# Side-chain swaps in a minibinder against an I78 family peptidase inhibitor

A lone tryptophan marks the binding site on the target, a peptidase inhibitor I78 family protein from Sphingomonadales. It sits on a strand, flanked by a helix bearing leucine and alanines and by loops rich in arginine and aspartate. An 84-residue minibinder is varied against this site, each variant being made from the current lead and compared with it. All structures and binding effects here come from computation rather than experiment.

Target sequence: MKLPIAAFALIGTAACVTTDDAAAPEPSYRCNADAVQNLVGREPSSEVGADALARSNSRSLRWIRPGDAVTMDYREDRLNIHIDARGRIERITCG

Starting binder: QSEEEKIKEYKKYLKKDLEEIKKDFEKENVDTIILRVPYGPLSFEKAKEIMEELIKNYDFYIDEPFEEELKNKHIYYNLKKKKR

Predicted starting complex, target first:
């Protein structure tokens, strides 16, 4: 003779308070100059520079004019914008 | 992490950037650099305040007031050599 057993399982779940991640994901700065080649021919400005930095995923930008000497180091998070003698963006590179 | 700890770590982070910029201005004829700096977990205003204080120790300055990139929580600083 088998008796049916009704087992009443109490499942206690403690509600865990999830803390929002207060920090944004750590940005990965890797300059992509191809993404900003449409800026060639534009006049330099702080607004153009900010747009270039964001779109190229770069951390810093150097404005390089004719005759400027620049360091020969390479930085993968740096955008270089060369200005021609007329004051227009001529060439955009990473480094 | 306390607010004071966040500020301390952020100052250390910014000083590293500013020391690199100092070297760039000393070694190059370039007179203008734009720096794109994250500001979380601090507020935009607190991060700006910290930079404005730290920059006083350097021979370059912020030419324009900050620009904000809200989506990614970044500040843009237009940095220029001081005139001689």
């Amino acid at each position: 003779m088998k008796l049916p057993i009704a087992a009443f399982a109490l499942i206690g779940t403690a509600a865990c308070v999830t803390t929002d991640d207060a920090a944004a994901p750590e940005p990965s700065y890797r300059c992509n100059a191809d993404a900003v080649q449409n800026l060639v021919g534009r006049e330099p400005s702080s607004e153009v520079g900010a747009d270039a930095l964001a779109r190229s995923n770069s951390r810093s930008l150097r404005w390089i004019r004719p005759g400027d000497a620049v360091t020969m180091d390479y930085r993968e998070d740096r955008l270089n914008i060369h200005i021609d003698a007329r004051g227009r963006i001529e060439r955009i590179t990473c480094g | 992490q306390s607010e004071e700890e966040k500020i301390k770590e952020y100052k250390k982070y910014l000083k590293k950037d500013l020391e690199e910029i100092k070297k760039d201005f000393e070694k190059e004829n370039v007179d203008t650099i734009i720096l794109r700096v994250p500001y979380g977990p601090l507020s935009f205003e607190k991060a700006k305040e910290i930079m404005e204080e730290l920059i006083k120790n350097y021979d370059f300055y912020i030419d324009e007031p900050f620009e904000e990139e809200l989506k990614n929580k970044h500040i843009y600083y237009n940095l220029k050599k001081k005139k001689r």

At the outset, the binder's first strand runs alongside the target's, with binder Thr32, Ile34 and Arg36 making backbone hydrogen bonds to target Trp63, Leu61 and Arg59, respectively. The binder's first helix and the loop after it face the charged loops.

1. With I34R, in the first strand, predicted affinity falls. Binder Ile34 rests against target Gly49, Leu53 and Trp63, whereas arginine reaches only Leu53, and the backbone bonds to target Leu61 and Trp63 both disappear. A long, charged side chain seems to fit this nonpolar patch poorly enough to disturb the strand pairing. The starting design remains the current lead.

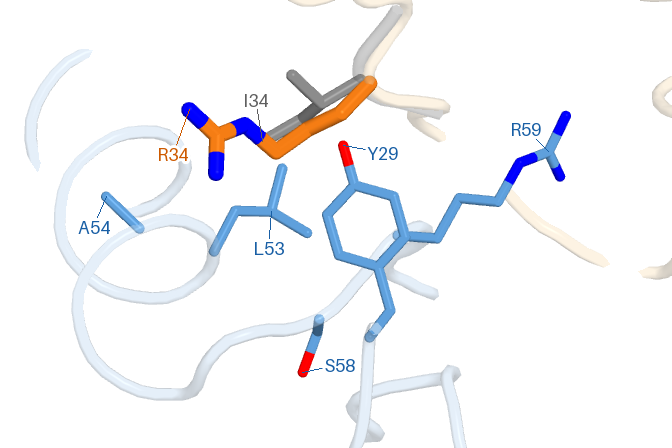
I34R, with the old binder overlaid on the new pose: old side chain gray, new one orange, and target residues, including Leu53, Ala54 and Arg59, blue. These views use one predicted model apiece and draw its polar contacts as dashes; some don't hold up in repeat predictions, and the text doesn't count them.

2. Predicted affinity rises with E28S, in the loop after the first helix. The glutamate forms a salt bridge with target Arg62 and hydrogen bonds with Thr71, but lies near the like charge of Asp73. Serine touches only target Val70. Binder Asp24 now bridges to target Arg62 instead of Arg75, though it too nears Asp73, and binder Ile33 settles against Arg62. The smaller residue may let its neighbors fit more closely. This variant becomes the current lead.

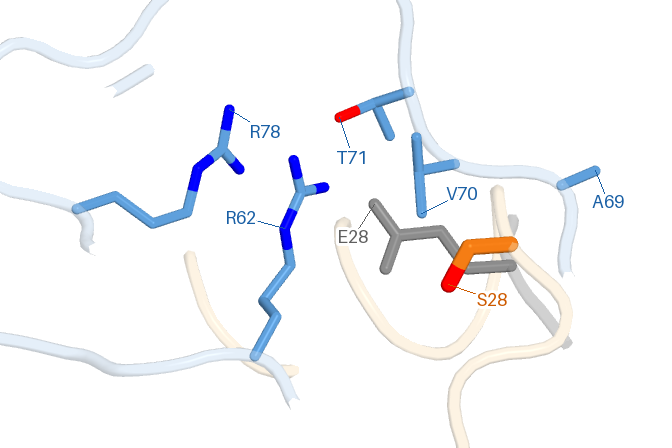
E28S among target Arg62, Val70 and Thr71.

3. The first-helix pair E20I/K23R leaves predicted affinity essentially unchanged. Binder Ile20 still lies against target Arg75 but cannot form the glutamate's salt bridge, and position 23 gives up only a glancing contact with target Thr71. The bridge from binder Asp24 to target Arg62 also goes, suggesting that neither ion pair is essential. The swaps are not kept.

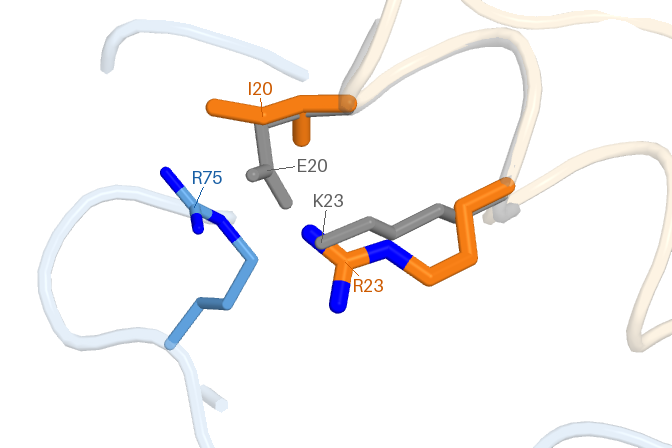
E20I/K23R, shown with target Arg75.

4. V30N/D31E/T32N/I33K, where the loop enters the first strand, lowers predicted affinity. Binder Asn30 gains hydrogen bonds to target Trp63 and Asp68, and Asn32 preserves the threonine's contacts with Trp63. However, position 31 loses its salt bridge to target Arg65, and Lys33 puts a positive charge beside target Arg62, where isoleucine had packed. That repulsion is a plausible cause, although the four swaps cannot be separated. The current lead stands.

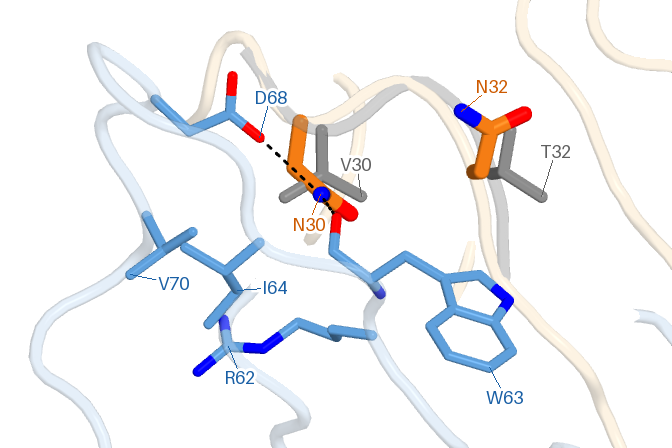
V30N/T32N near target Arg62, Trp63 and Asp68.

5. With D17R/N29D, in the first helix and its following loop, predicted affinity rises. The contacts do not readily explain why. Binder Arg17 trades a salt bridge with target Arg59 for packing against that same positive residue. Binder Asp29 keeps the hydrogen bonds to target Ala69 and adds packing there, but brings its charge close to target Asp68. Elsewhere, target Arg62 gains contact with binder Val30 and loses its bridge to binder Asp24. Both swaps are carried forward.

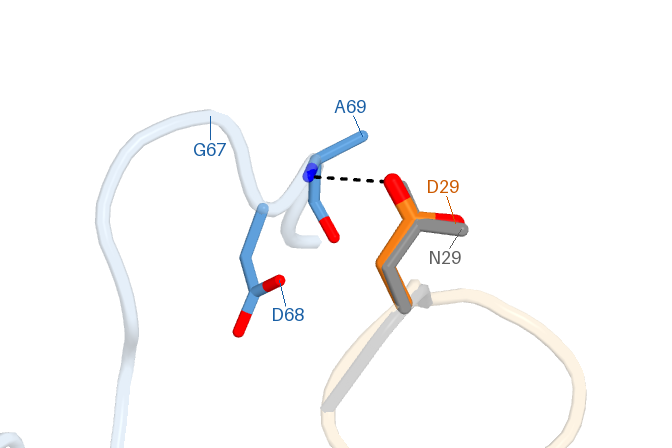
N29D beside target Gly67, Asp68 and Ala69, with the old binder superimposed on the new pose.

6. D31E/G40L/E67I/Y77F raises predicted affinity. In the third strand, binder Glu67 only skims the target helix near Glu47, whereas Ile67 sits against target Ser46 and Ala50. In the loop, binder Glu31 retains the salt bridge to target Arg65 and adds packing along it, while binder His74 gains contact with target Pro27. Binder Leu40 and Phe77 make no lasting contact. Better nonpolar coverage of the helix is a reasonable inference, but no swap is isolated. All four enter the current lead.

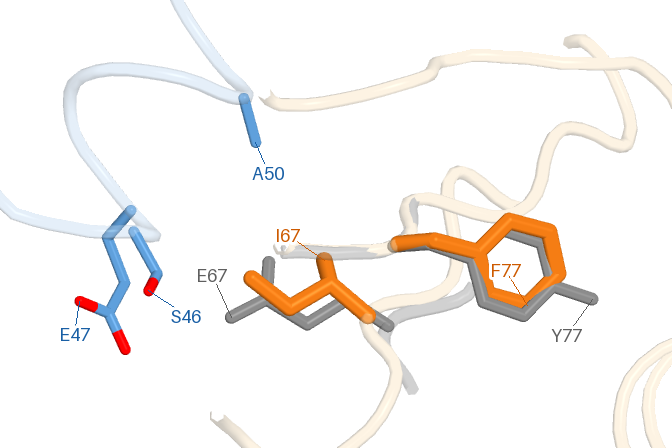
E67I/Y77F, shown with target Ser46, Glu47 and Ala50.

7. Predicted affinity falls sharply with E31D/I34L/R36L/V37A, in and just before the first strand. Binder Arg36 lies across target Leu53, Ala54 and Arg59 and hydrogen-bonds to the backbone of Ser58; leucine keeps only the backbone bond to Arg59. Binder Leu34 no longer reaches target Trp63, Asp31 keeps its bridge to target Arg65 without the packing, and Ala37 has no stable contact. The strand stays paired, so the loss probably reflects thinner side-chain packing. The variant is discarded.

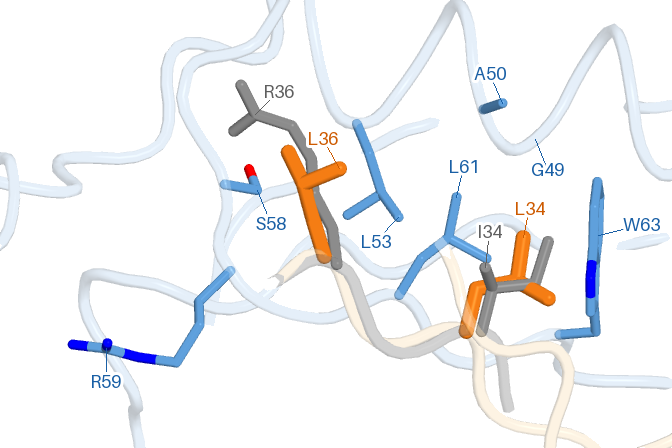
I34L/R36L facing target Gly49, Leu53, Arg59 and Trp63.

8. For Y13E/R17N/D24E/D29N, along the first helix and loop, predicted affinity holds steady. Binder Glu13 loses the tyrosine's hydrogen bonds to target Glu26 and Arg59. Binder Arg17, which in the current lead bridges to Glu26, gives way to an asparagine bonded to Arg59. Binder Glu24 bridges to target Arg62 as well as Arg78, and Asn29 keeps the bonds to target Ala69. This polar face appears to accept several arrangements, and the current lead is retained.

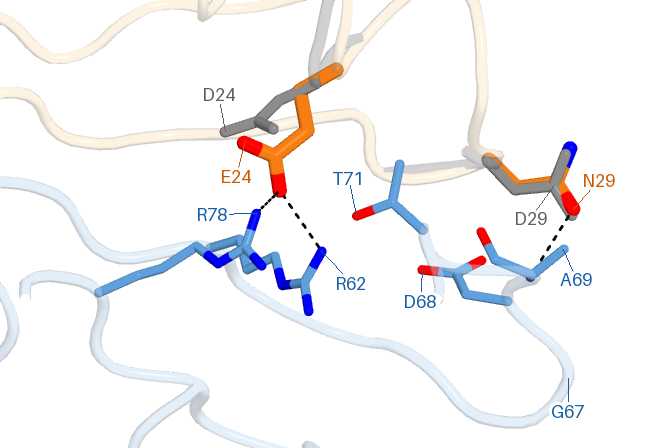
D24E/D29N with target Arg62, Asp68, Ala69 and Arg78.

9. D29E/E31V/R36K/Y76E brings a steep fall in predicted affinity. The variant cannot be placed reliably on the target, so only the old contacts can be read. The swaps alter two loop residues that engage target Ala69 and Arg65, shorten binder Arg36, and replace Tyr76 of the binder's fourth strand, which covers target Ala50 and Leu53. A carboxylate would be expected to suit that nonpolar surface badly, but its share of the loss is unknown. None is adopted.

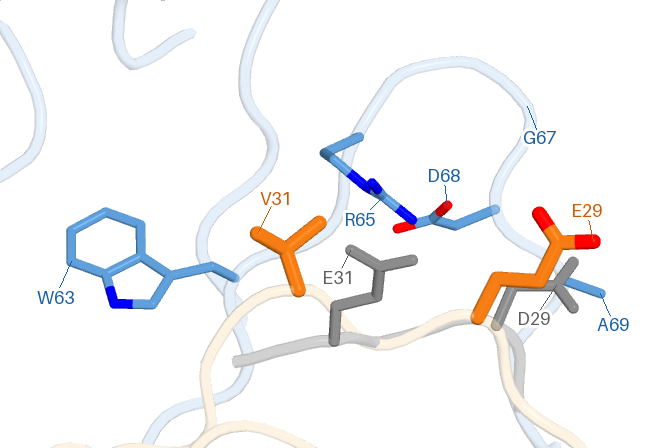
D29E/E31V near target Arg65, Asp68 and Ala69, with the variant overlaid on the earlier pose.

10. Under Y13R/R17N/E31D/H74G, predicted affinity falls. Glycine in the fourth strand removes binder His74's hydrogen bond to target Tyr29 and its contact with Pro27. Binder Arg13 touches target Glu26 without the tyrosine's hydrogen bonds, Asn17 bonds to target Arg59 but gives up the Glu26 bridge, and Asp31 stops packing against target Arg65. Since variant 8 tolerates Asn17 and the loss of Tyr13, suspicion leans toward positions 74 and 31. The current lead is unchanged.

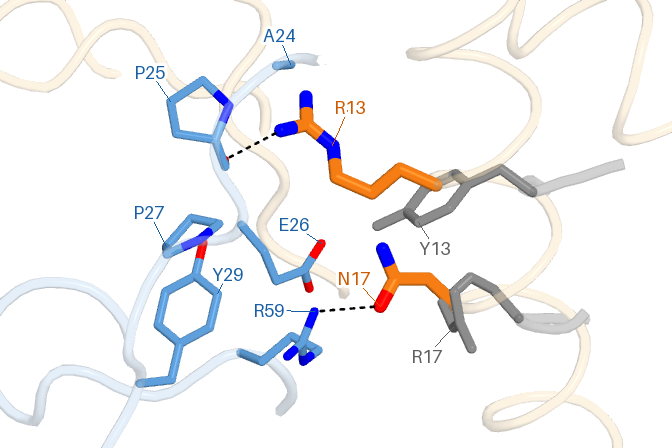
Y13R/R17N beside target Glu26, Pro27, Tyr29 and Arg59.

11. A large drop in predicted affinity follows D29R/T32Y/V37W/I67L. Binder Arg29 retains just one backbone bond to target Ala69 and forms no salt bridge with target Asp68, despite their opposite charges. The aromatic residues at 32 and 37 add no contacts, and Leu67 loses the isoleucine's hold on target Ser46 and Ala50. Shape may count for more here than charge or hydrophobicity alone. These swaps are set aside.

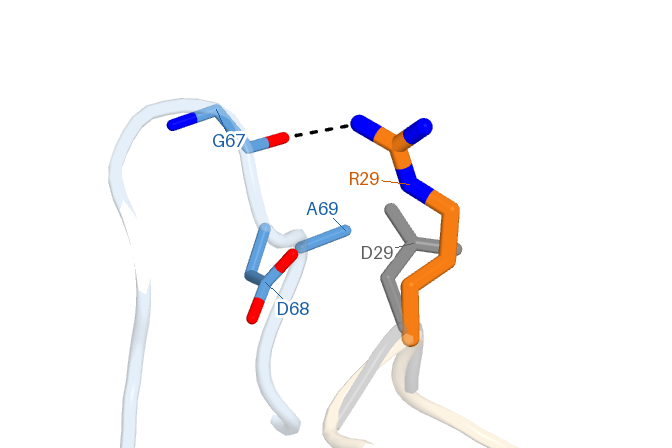
D29R next to target Gly67, Asp68 and Ala69.

12. With I33M/I34R/L35M/E64D, predicted affinity falls steeply, and no dependable bound structure emerges. In the current lead, binder Ile33 and Leu35 lean on target Arg62 and Arg59, Ile34 occupies the patch beside target Trp63, and Glu64 hydrogen-bonds to target Ser46. I34R is unfavorable alone in variant 1, so it probably contributes, and the other swaps may deepen the loss. The variant is rejected.

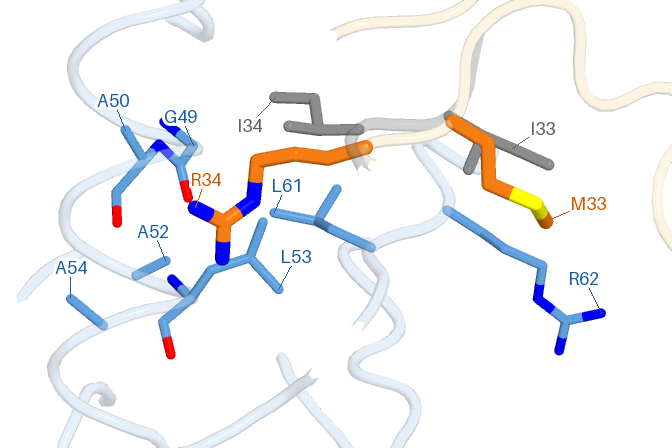
I33M/I34R near target Gly49, Leu53, Leu61 and Arg62, with the variant placed on the earlier pose.

13. L35I/R36Y/I67Y/E69L, spanning the first and third strands, greatly lowers predicted affinity. Binder Tyr36 keeps the backbone bond to target Arg59 but meets target Tyr29 instead of Leu53 and Ala54. Binder Ile35 merely grazes Arg59, Tyr67 loses touch with the target helix, and position 69 contributes little before or after. The larger rings apparently fail to cover the helix as arginine and isoleucine do. The current lead stays.

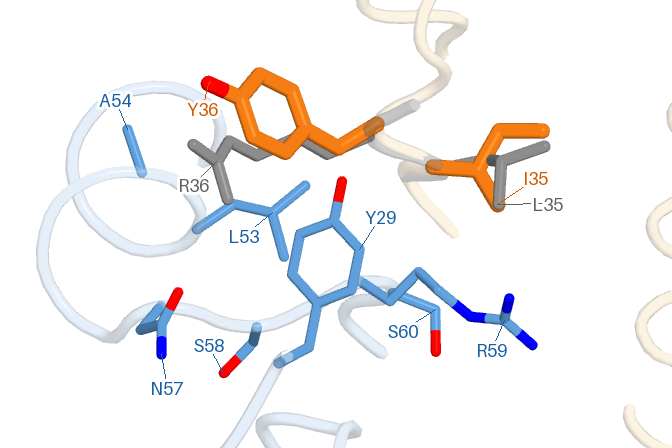
L35I/R36Y among target Tyr29, Leu53, Ala54 and Arg59.

14. Predicted affinity drops far below that of the current lead with L35G/R36L/I67S/Y76L. Every swap shrinks a side chain. Binder Gly35 gives up packing against target Arg59, and Ser67 leaves the target helix. Leu36 keeps only target Leu53 and its backbone bond, while Leu76 touches target Ala50 but not Leu53. A few polar contacts appear elsewhere, yet they seem unable to replace the lost packing. Nothing is carried forward.

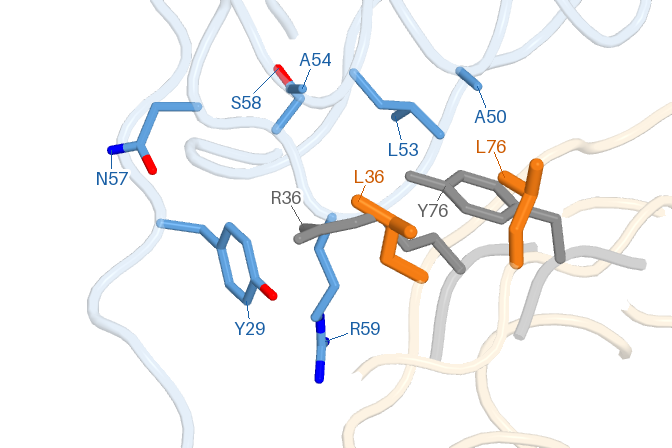
R36L/Y76L opposite target Ala50, Leu53, Ala54 and Arg59.

15. For S28R/R36Q/E69D/H74L, predicted affinity falls heavily. The modelled placement is too uncertain to assign new contacts. Arginine replaces the small binder serine beside target Val70, in a region already rich in positive charge, while the swaps at 36 and 74 remove side chains that engage target Leu53 and Tyr29. Any of these could contribute, and the variant is dropped.

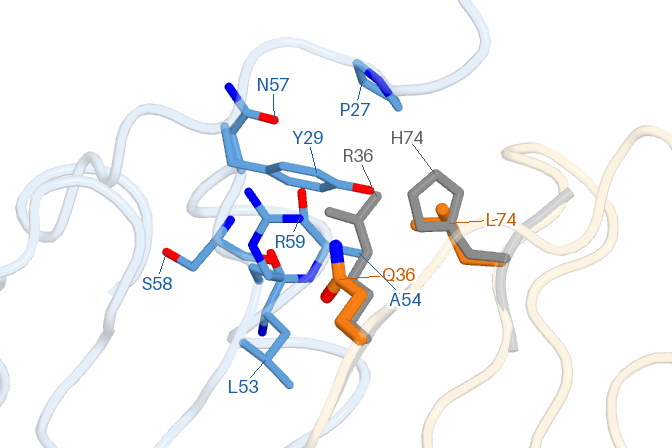
R36Q/H74L with target Pro27, Tyr29, Leu53 and Arg59, the variant superimposed on the earlier pose.

16. Y76F, in the fourth strand, makes no appreciable difference to predicted affinity. Phenylalanine loses the hydrogen bond to the backbone of target Ala50 but still covers Ala50 and Leu53. The ring therefore seems to matter more than its hydroxyl, consistent with the losses in variants carrying glutamate or leucine here. The current lead keeps its tyrosine.

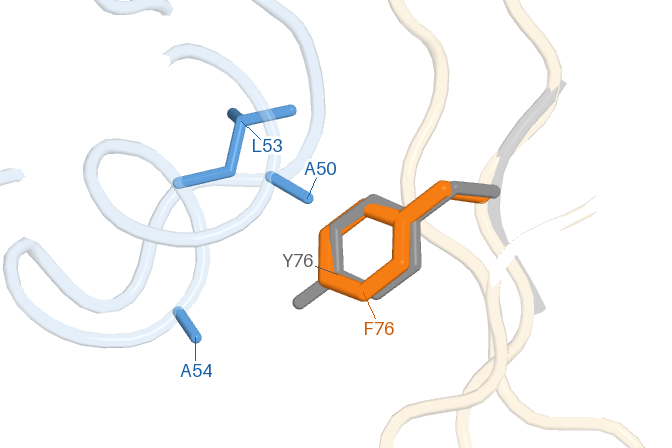
Y76F against target Ala50, Leu53 and Ala54.

17. With Y13R, in the first helix, predicted affinity stays about level. Arginine only brushes target Glu26, giving up the tyrosine's hydrogen bonds to Glu26 and Arg59, and binder His74 loses contact with target Pro27. These interactions appear dispensable, which suggests that the fall in variant 10 depends on its other swaps. Tyrosine is retained.

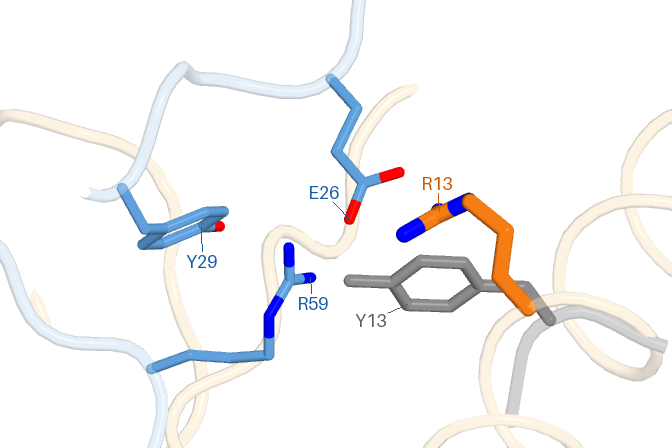
Y13R near target Glu26, Tyr29 and Arg59.

The best design overall is variant 6, which carries D17R/E28S/N29D/D31E/G40L/E67I/Y77F relative to the start. Its predicted affinity is much higher than the starting binder's, and its interface is modelled with confidence.

Final binder: QSEEEKIKEYKKYLKKRLEEIKKDFEKSDVETIILRVPYLPLSFEKAKEIMEELIKNYDFYIDEPFIEELKNKHIYFNLKKKKR

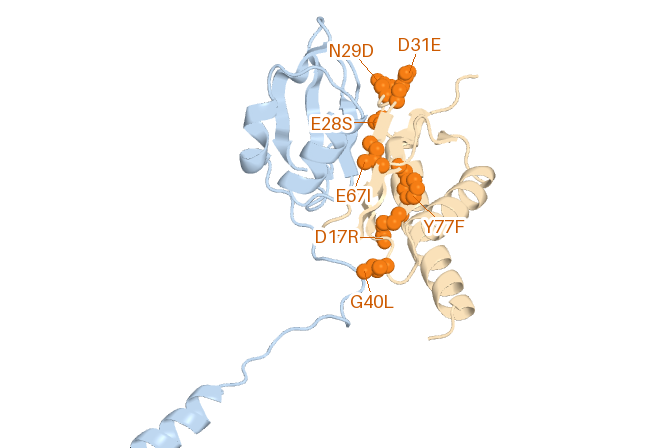
The whole final complex, with the target pale blue, the binder pale orange and side chains that differ from the start as orange spheres.

The predictions favor a binder that pairs a strand with target Arg59 to Trp63 and covers the neighboring helix around Ala50 and Leu53. That coverage comes from isoleucine at binder position 34, arginine at 36, isoleucine at 67 and an aromatic ring, tyrosine or phenylalanine, at 76. Single swaps inform positions 34 and 76. The case for 36 and 67 is indirect: every variant replacing Arg36 or Ile67 loses much predicted affinity, but always alongside other swaps.

Around this core, the predictions favor a small serine at binder position 28 and, less certainly, aspartate or asparagine at 29, an acidic residue at 31 facing target Arg65, nonpolar residues at 33 and 35, and histidine at 74 facing target Tyr29. The first helix is more permissive, and charge matching alone is a poor guide there. They disfavor charged replacements at 33, 34 and 76, and swaps that trade away close packing on the target helix, even when the backbone pairing survives.